# A nanobody against Caenorhabditis major sperm protein

The target is major sperm protein from Caenorhabditis, which forms the filaments that let nematode sperm crawl. The site is a surface of strands and neighbouring loops, where a hydrophobic patch is accompanied by acidic and basic side chains. None of these binders has been made or tested, and all structures and binding effects are predictions.

Target sequence: MEKSEDGVKTVPLQQTVSDSQLSERADVDLSVDPEEALFPPVGAGKSDHMVVNYTKFRLALKAKCSNNGVFRVDPVFQIIEPNKCKNVTISRSPGGVIKKNDKVLLMYAPCDEKMTDVKAFFKELDLKSKDGQKYVKIPIGVESGQKKVNLDR

Starting nanobody: QVQLQESGGGLVQPGGSLRLSCAASGRTGTLYTASWFRQAPGKEREFVAVAKWSTGITFYADSVQGRFTVSRDDAKNTVYLQMNSLKPEDTAVYYCAIKFLYDGGRRLTYWGQGTQVTVSA

Predicted starting complex, target first:
Amino acid sequence: MEKSEDGVKTVPLQQTVSDSQLSERADVDLSVDPEEALFPPVGAGKSDHMVVNYTKFRLALKAKCSNNGVFRVDPVFQIIEPNKCKNVTISRSPGGVIKKNDKVLLMYAPCDEKMTDVKAFFKELDLKSKDGQKYVKIPIGVESGQKKVNLDR
Amino acid sequence: QVQLQESGGGLVQPGGSLRLSCAASGRTGTLYTASWFRQAPGKEREFVAVAKWSTGITFYADSVQGRFTVSRDDAKNTVYLQMNSLKPEDTAVYYCAIKFLYDGGRRLTYWGQGTQVTVSA
Repeated sequence: MEKSEDGVKTVPLQQTVSDSQLSERADVDLSVDPEEALFPPVGAGKSDHMVVNYTKFRLALKAKCSNNGVFRVDPVFQIIEPNKCKNVTISRSPGGVIKKNDKVLLMYAPCDEKMTDVKAFFKELDLKSKDGQKYVKIPIGVESGQKKVNLDR
Repeated sequence: QVQLQESGGGLVQPGGSLRLSCAASGRTGTLYTASWFRQAPGKEREFVAVAKWSTGITFYADSVQGRFTVSRDDAKNTVYLQMNSLKPEDTAVYYCAIKFLYDGGRRLTYWGQGTQVTVSA
């Protein structure tokens, strides 16, 4: 299968390569839509994100949250097959305060077709080396990106 | 605020072609990413194609590569999926998702409601 070069069509996802660059090319290897988790200024809420695996590899995923007291991520562990998508839900507790650097990291690594216990997989991987783990970041913020400055004036 | 309207689905014979359209209306921004997904009965939604206009990068699922092409018409705020050499395996509800870039750097994704494509003799 060839690519036809217009920037619109057939640039195959990294089919040739660059496994060492997977994390630096998160929008190429994985996409997350929406890219940010936005919540109202106060109150509980949920933010659903579709994660797409553009690679030819089976990927194990682990969600890490910078603020576990306020946010939960579901599921924490999952597998995404090549060219498939999966949902990740970020939930905010009712009394939680959003901090400026709050975020979720989706760590990912290739895994064998026989691997089924993602939690154990990441425990082993975490013990060996963090250099083998790549991630995509989901910043957490307040809905209405433009502050309601009108209210102050 | 933004509504996406998909169209162009229908019944087609194997080997045929369809062009799906995804027209955006409302407070649209600059087109940043356009994606197509599909879901067959009893299966999980799967990726079909994505075009990221900011980088010129496009990706296609292996099962559609060489047969499907994403494009757009900026004047109409419309994204297309040209589907050629259709196979029964392509039967699904097809969804578009468009991410817009707005002033201030915010990116917002909107989804269409889906359009049915059926490929059968």

Numbering is sequential along each chain and follows no antibody scheme. In the starting model, the binder's framework residues Phe37, Arg45, Phe47, Ala61 and Trp111 together cover target Met50, Val52, Tyr54, Asn83 and Cys85. Binder Glu44 and Glu46 pair with target Lys86 and Lys84, while CDR3 meets the target's Asp33 and Glu35. Each candidate is built on the best design so far, the baseline, and compared with it.

## CDR2 and CDR3 around the starting site

R106K is predicted to have essentially no effect on binding. Neither arginine nor lysine at this CDR3 position keeps a steady hold on the target. The pose shifts and binder Lys99 loses its salt bridge to target Asp33, apparently at little net cost. The baseline keeps Arg106.

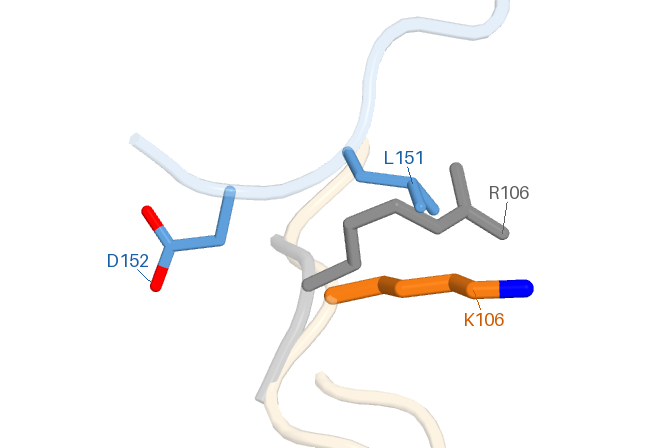
R106K near target Leu151 and Asp152, with the old binder overlaid on the new pose, the old side chain gray, the new one orange and target residues blue. In every panel, a dashed line is a polar contact in that particular model; the description keeps to bonds found in a majority of the models.

The binder carrying K52A underperforms the baseline in predicted binding. Lys52, in CDR2, only grazes target Asp27, yet with alanine the binder cannot be placed reliably on the target. So faint a contact does not explain the loss. Lys52 stays.

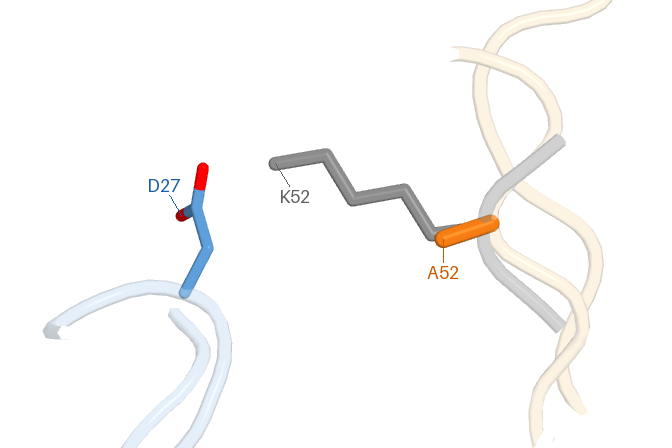
K52A overlaid on the earlier pose, with target Asp27.

Consider V50Y, which tends to worsen modelled binding. Binder Val50, in CDR2, rests against target Tyr54, and the tyrosine variant has no dependable binding geometry. A large aromatic ring may be hard to fit in this space. The substitution is dropped.

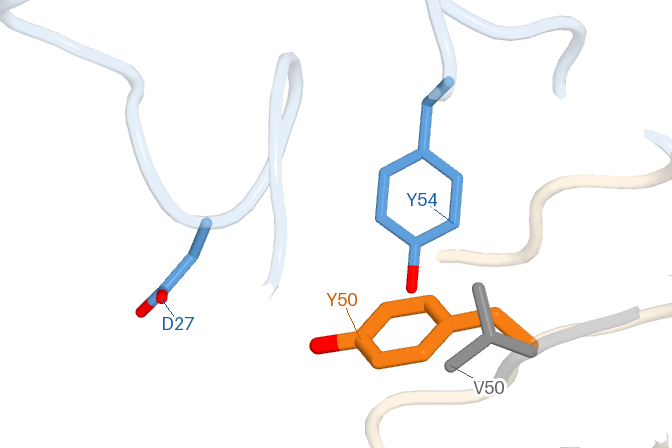
V50Y overlaid on the earlier pose, with target Asp27 and Tyr54.

G56V+R107H weakens predicted binding. Gly56 in CDR2 has no lasting target contact, whereas Arg107 in CDR3 forms a salt bridge with target Glu35. The variant's placement is uncertain. Histidine is shorter than arginine and mostly neutral, so a lost bridge is a plausible cause, but valine could also strain a loop that needs glycine. Neither is kept.

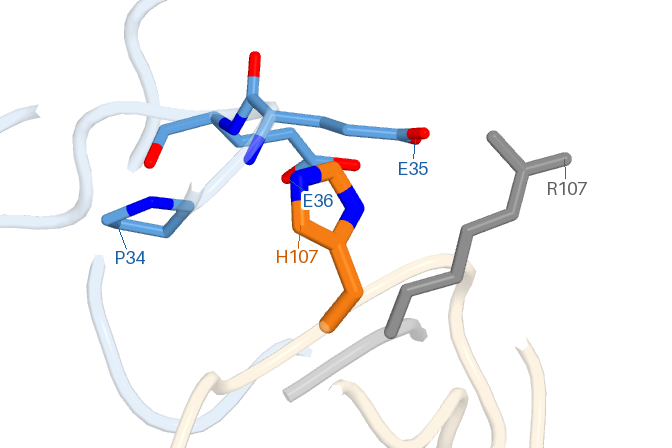
R107H overlaid on the earlier pose, with target Pro34, Glu35 and Glu36.

With L101I, the binder roughly matches the baseline in computed binding. The pose moves, but neither side chain at this CDR3 position engages the target consistently, which fits a neutral exchange between similar hydrophobic residues. Leu101 remains.

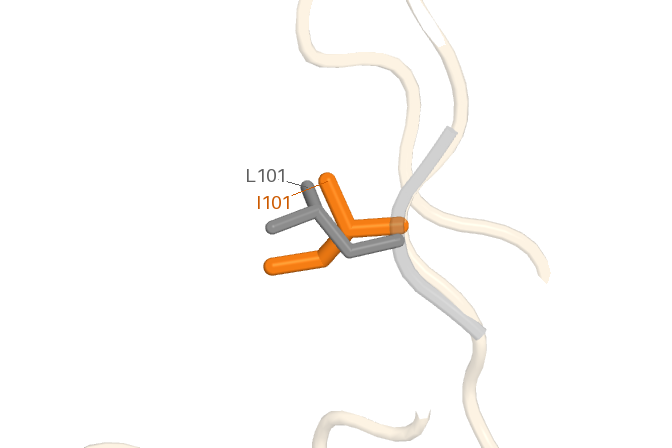
L101I with the old binder overlaid on the new pose and no target residue near enough to draw.

Next is K99F, which is expected to worsen binding. Lys99 in CDR3 bridges to target Asp33 and Glu35 and also lies against Glu35. Phenylalanine yields no trustworthy pose, probably because an uncharged ring is a poor partner for these carboxylates. The starting design is still the baseline.

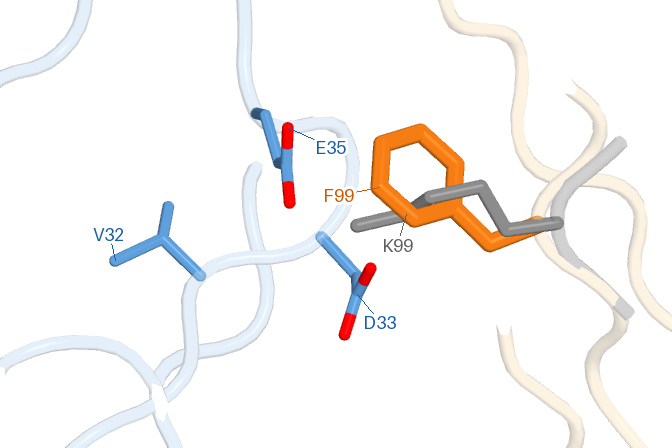
K99F overlaid on the earlier pose, with target Val32, Asp33 and Glu35.

## Binder position 50 and the target's acidic edge

V50E improves predicted binding. Where binder Val50 leans on target Tyr54, glutamate hardly reaches the ring, and the binder adopts a different pose. Target Arg25, on a helix, lies nearby and may make a negative charge welcome, although no steady salt bridge to it appears in this candidate. V50E enters the baseline.

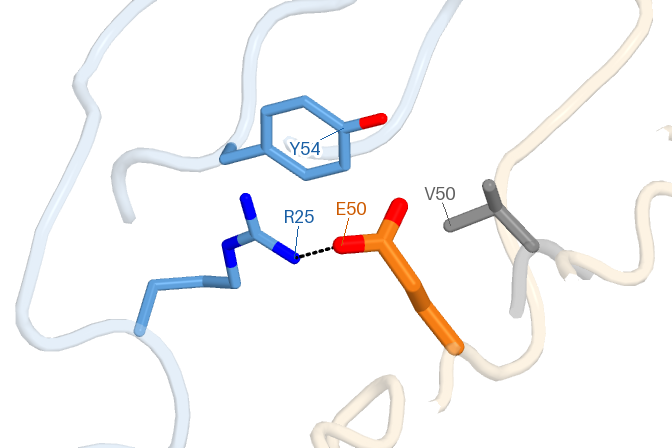
V50E with target Arg25 and Tyr54.

The candidate carrying T58G+R107L falls far below the new baseline in predicted binding. Thr58 in CDR2, which touches target Val8 in the starting model, has no regular partner in this pose, while binder Arg107 still pairs with target Glu35. The variant cannot be positioned with confidence. Leucine cannot replace that charge pair, which suggests a cause, though glycine may also loosen CDR2. Both substitutions are discarded.

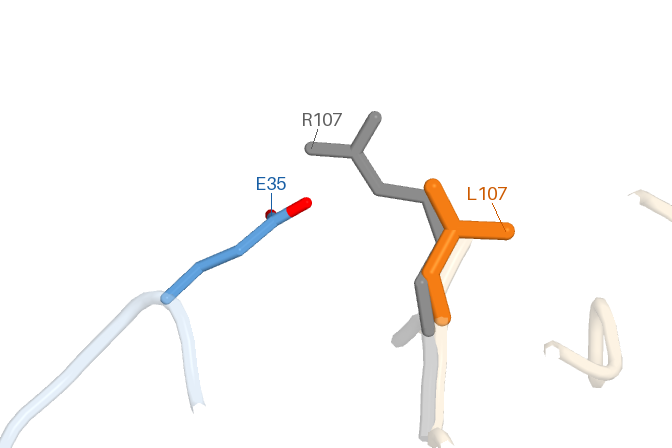
R107L overlaid on the earlier pose, with target Glu35.

Consider T109A, which is predicted to worsen binding sharply. In the baseline, Thr109 in CDR3 sits against target Asp33 and hydrogen-bonds to it. Alanine has less bulk and no hydroxyl, and no reliable complex emerges. Either loss could matter, and Thr109 is retained.

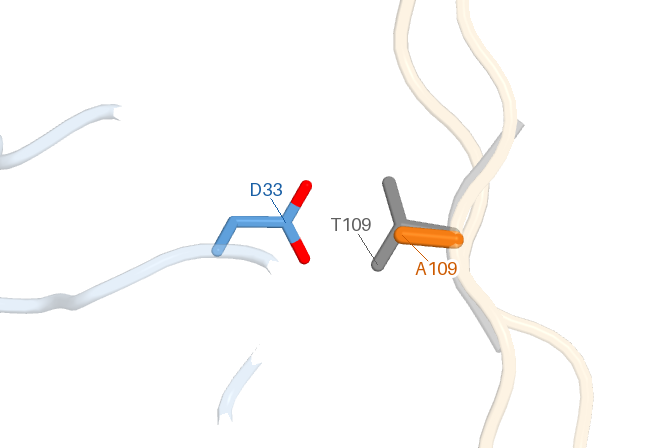
T109A overlaid on the earlier pose, with target Asp33.

## The aromatic residues of CDR2

W53Y improves modelled binding. Neither tryptophan nor tyrosine at this CDR2 position makes a persistent target contact, so the contacts leave the gain unexplained. The pose shifts, perhaps because the smaller ring changes how the loop sits. The baseline now carries V50E+W53Y.

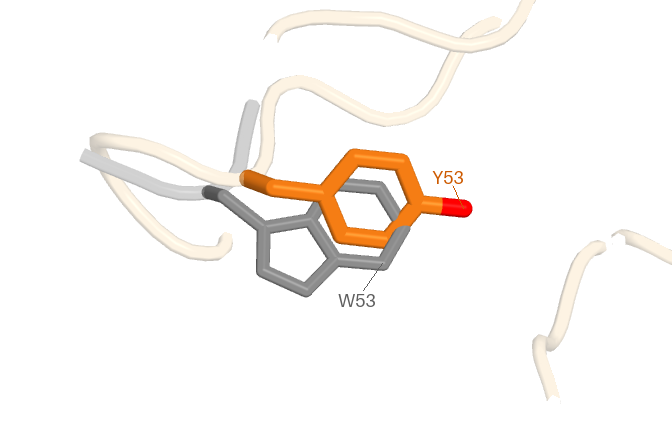
W53Y, with no target residue near enough to draw.

With R27L+F59W added, the binder outperforms the baseline in predicted binding. Position 27 in CDR1 has no stable target contact before or after. In CDR2, Phe59 lies against target Arg25, and Trp59 does the same with a broader ring, a surface well suited to arginine's flat, cationic group. As the pose shifts, binder Arg107 gains packing against target Glu35, and binder Lys52 no longer sits close to the like charge of Arg25. Any of these changes may help, and neither substitution can be credited alone. Both are carried forward.

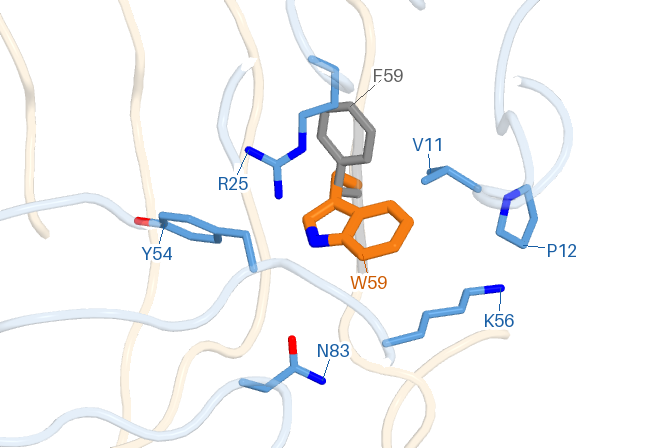
F59W with the old binder overlaid on the new pose, among target residues including Arg25, Tyr54 and Asn83.

## The contact with target Asp33

Take T109I, which is computed to worsen binding greatly. Isoleucine still presses against target Asp33 but lacks the hydrogen bond that binder Thr109 makes. In the shifted pose, binder Trp111 also loses its hydrogen bond to Asp33, and binder Ala61 leaves target Asn83. A regained salt bridge from binder Lys99 to Asp33 does not compensate. Since both alanine and isoleucine fare badly, the hydroxyl is probably what matters here. Thr109 stays.

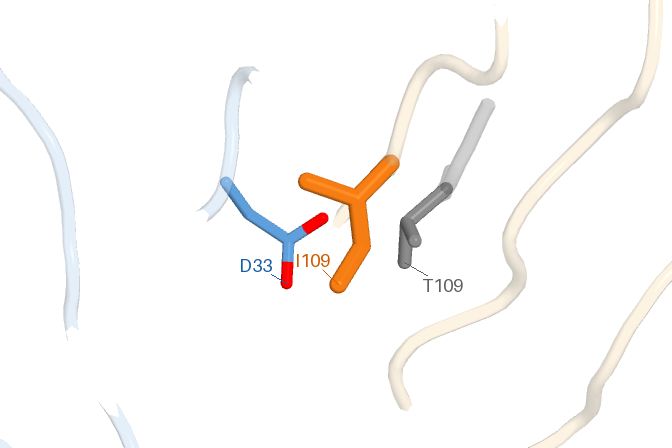
T109I with target Asp33.

## CDR2 and the surface around target Arg25

K52R+W59D severely weakens predicted binding. Binder Lys52 has no steady partner in the baseline, while Trp59 lies against target Arg25. The variant gives no credible pose. Aspartate could in principle pair with arginine, but it removes the aromatic surface, and Arg52 might bring positive charge back toward Arg25. The effects cannot be separated, and the baseline is unchanged.

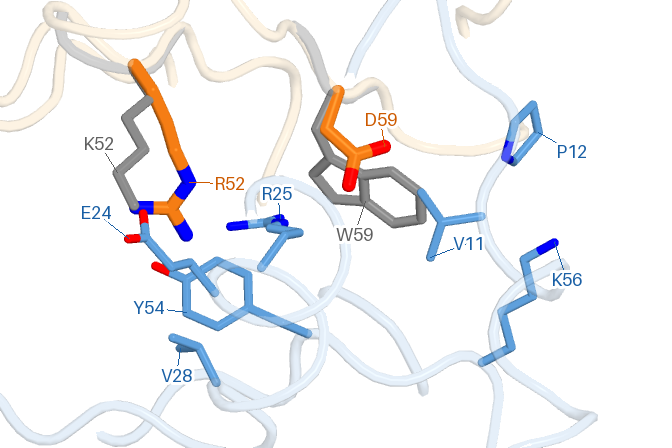
K52R+W59D overlaid on the earlier pose, with target residues including Glu24, Arg25 and Tyr54.

The binder carrying E50A trails the baseline by a wide margin in modelled binding. By this stage, binder Glu50 forms a salt bridge with target Arg25, and with alanine the binding geometry becomes uncertain. Valine, tyrosine and alanine differ widely in size but all lack a negative charge, which points to charge as glutamate's likely advantage. Glu50 is kept.

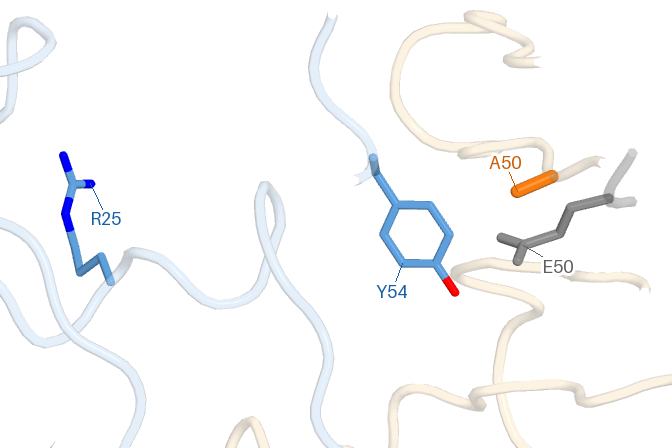
E50A with target Arg25 and Tyr54.

Consider G56H+T58L, which is expected to make binding much worse. Binder Gly56 and Thr58 have no lasting target contacts, whereas His56 and Leu58 each touch target Leu22 and form a backbone hydrogen bond with target Ser23. The pose shifts, binder Trp59 gains contact with target Tyr54, and binder Arg107 loses its packing against target Glu35. The added contacts do not account for so large a drop, though loop strain or the disturbance at Glu35 might. Neither substitution is adopted.

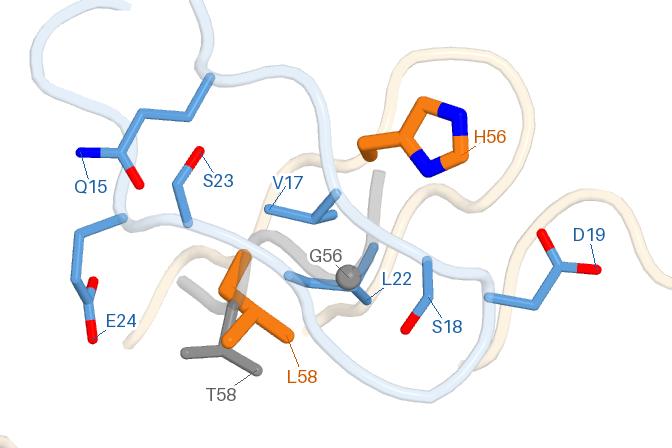
G56H+T58L with target residues including Leu22, Ser23 and Glu24.

## The whole interface

The best design carries R27L+V50E+W53Y+F59W. It is predicted to bind far better than the starting nanobody, and its interface is modelled with confidence.

Final nanobody: QVQLQESGGGLVQPGGSLRLSCAASGLTGTLYTASWFRQAPGKEREFVAEAKYSTGITWYADSVQGRFTVSRDDAKNTVYLQMNSLKPEDTAVYYCAIKFLYDGGRRLTYWGQGTQVTVSA

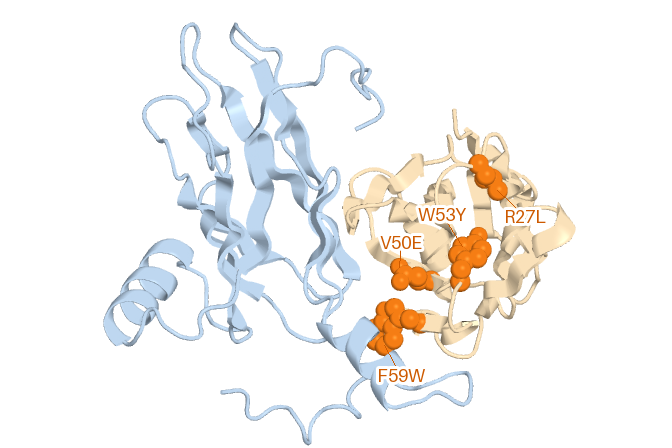
The final complex, with the target pale blue, the binder pale orange and side chains that differ from the start as orange spheres.

The predictions favor a binder whose framework covers the target's hydrophobic patch. Binder Phe37 meets target Met50, Val52 and Cys85, with Trp111 on Met50, Phe47 on Tyr54 and Asn83, and Ala61 on Asn83. Backbone hydrogen bonds join binder Arg45 to target Cys85 and binder Phe47 to target Asn83, while binder Glu44 and Glu46 pair with target Lys86 and Lys84. No candidate alters these framework residues, so their importance is inferred from contacts alone.

Around that core, the predictions favor an acid at binder position 50 and a broad aromatic ring at 59, both facing target Arg25. On the acidic edge, they favor threonine's hydroxyl at binder position 109 for target Asp33, and arginine at 107 for target Glu35. The evidence for 59 and 107 comes only from paired substitutions. Binder Tyr53 is preferred to tryptophan without a steady contact, and the contribution of binder Leu27 is unresolved.

For predicted binding, the changes to avoid are an uncharged residue at binder position 50, a nonpolar one at 109, and removal of the positive charges at 99 or 107 where they face the target's acids. Bulkier residues at 56 and 58 together are also disfavored, even though they add contacts with the target.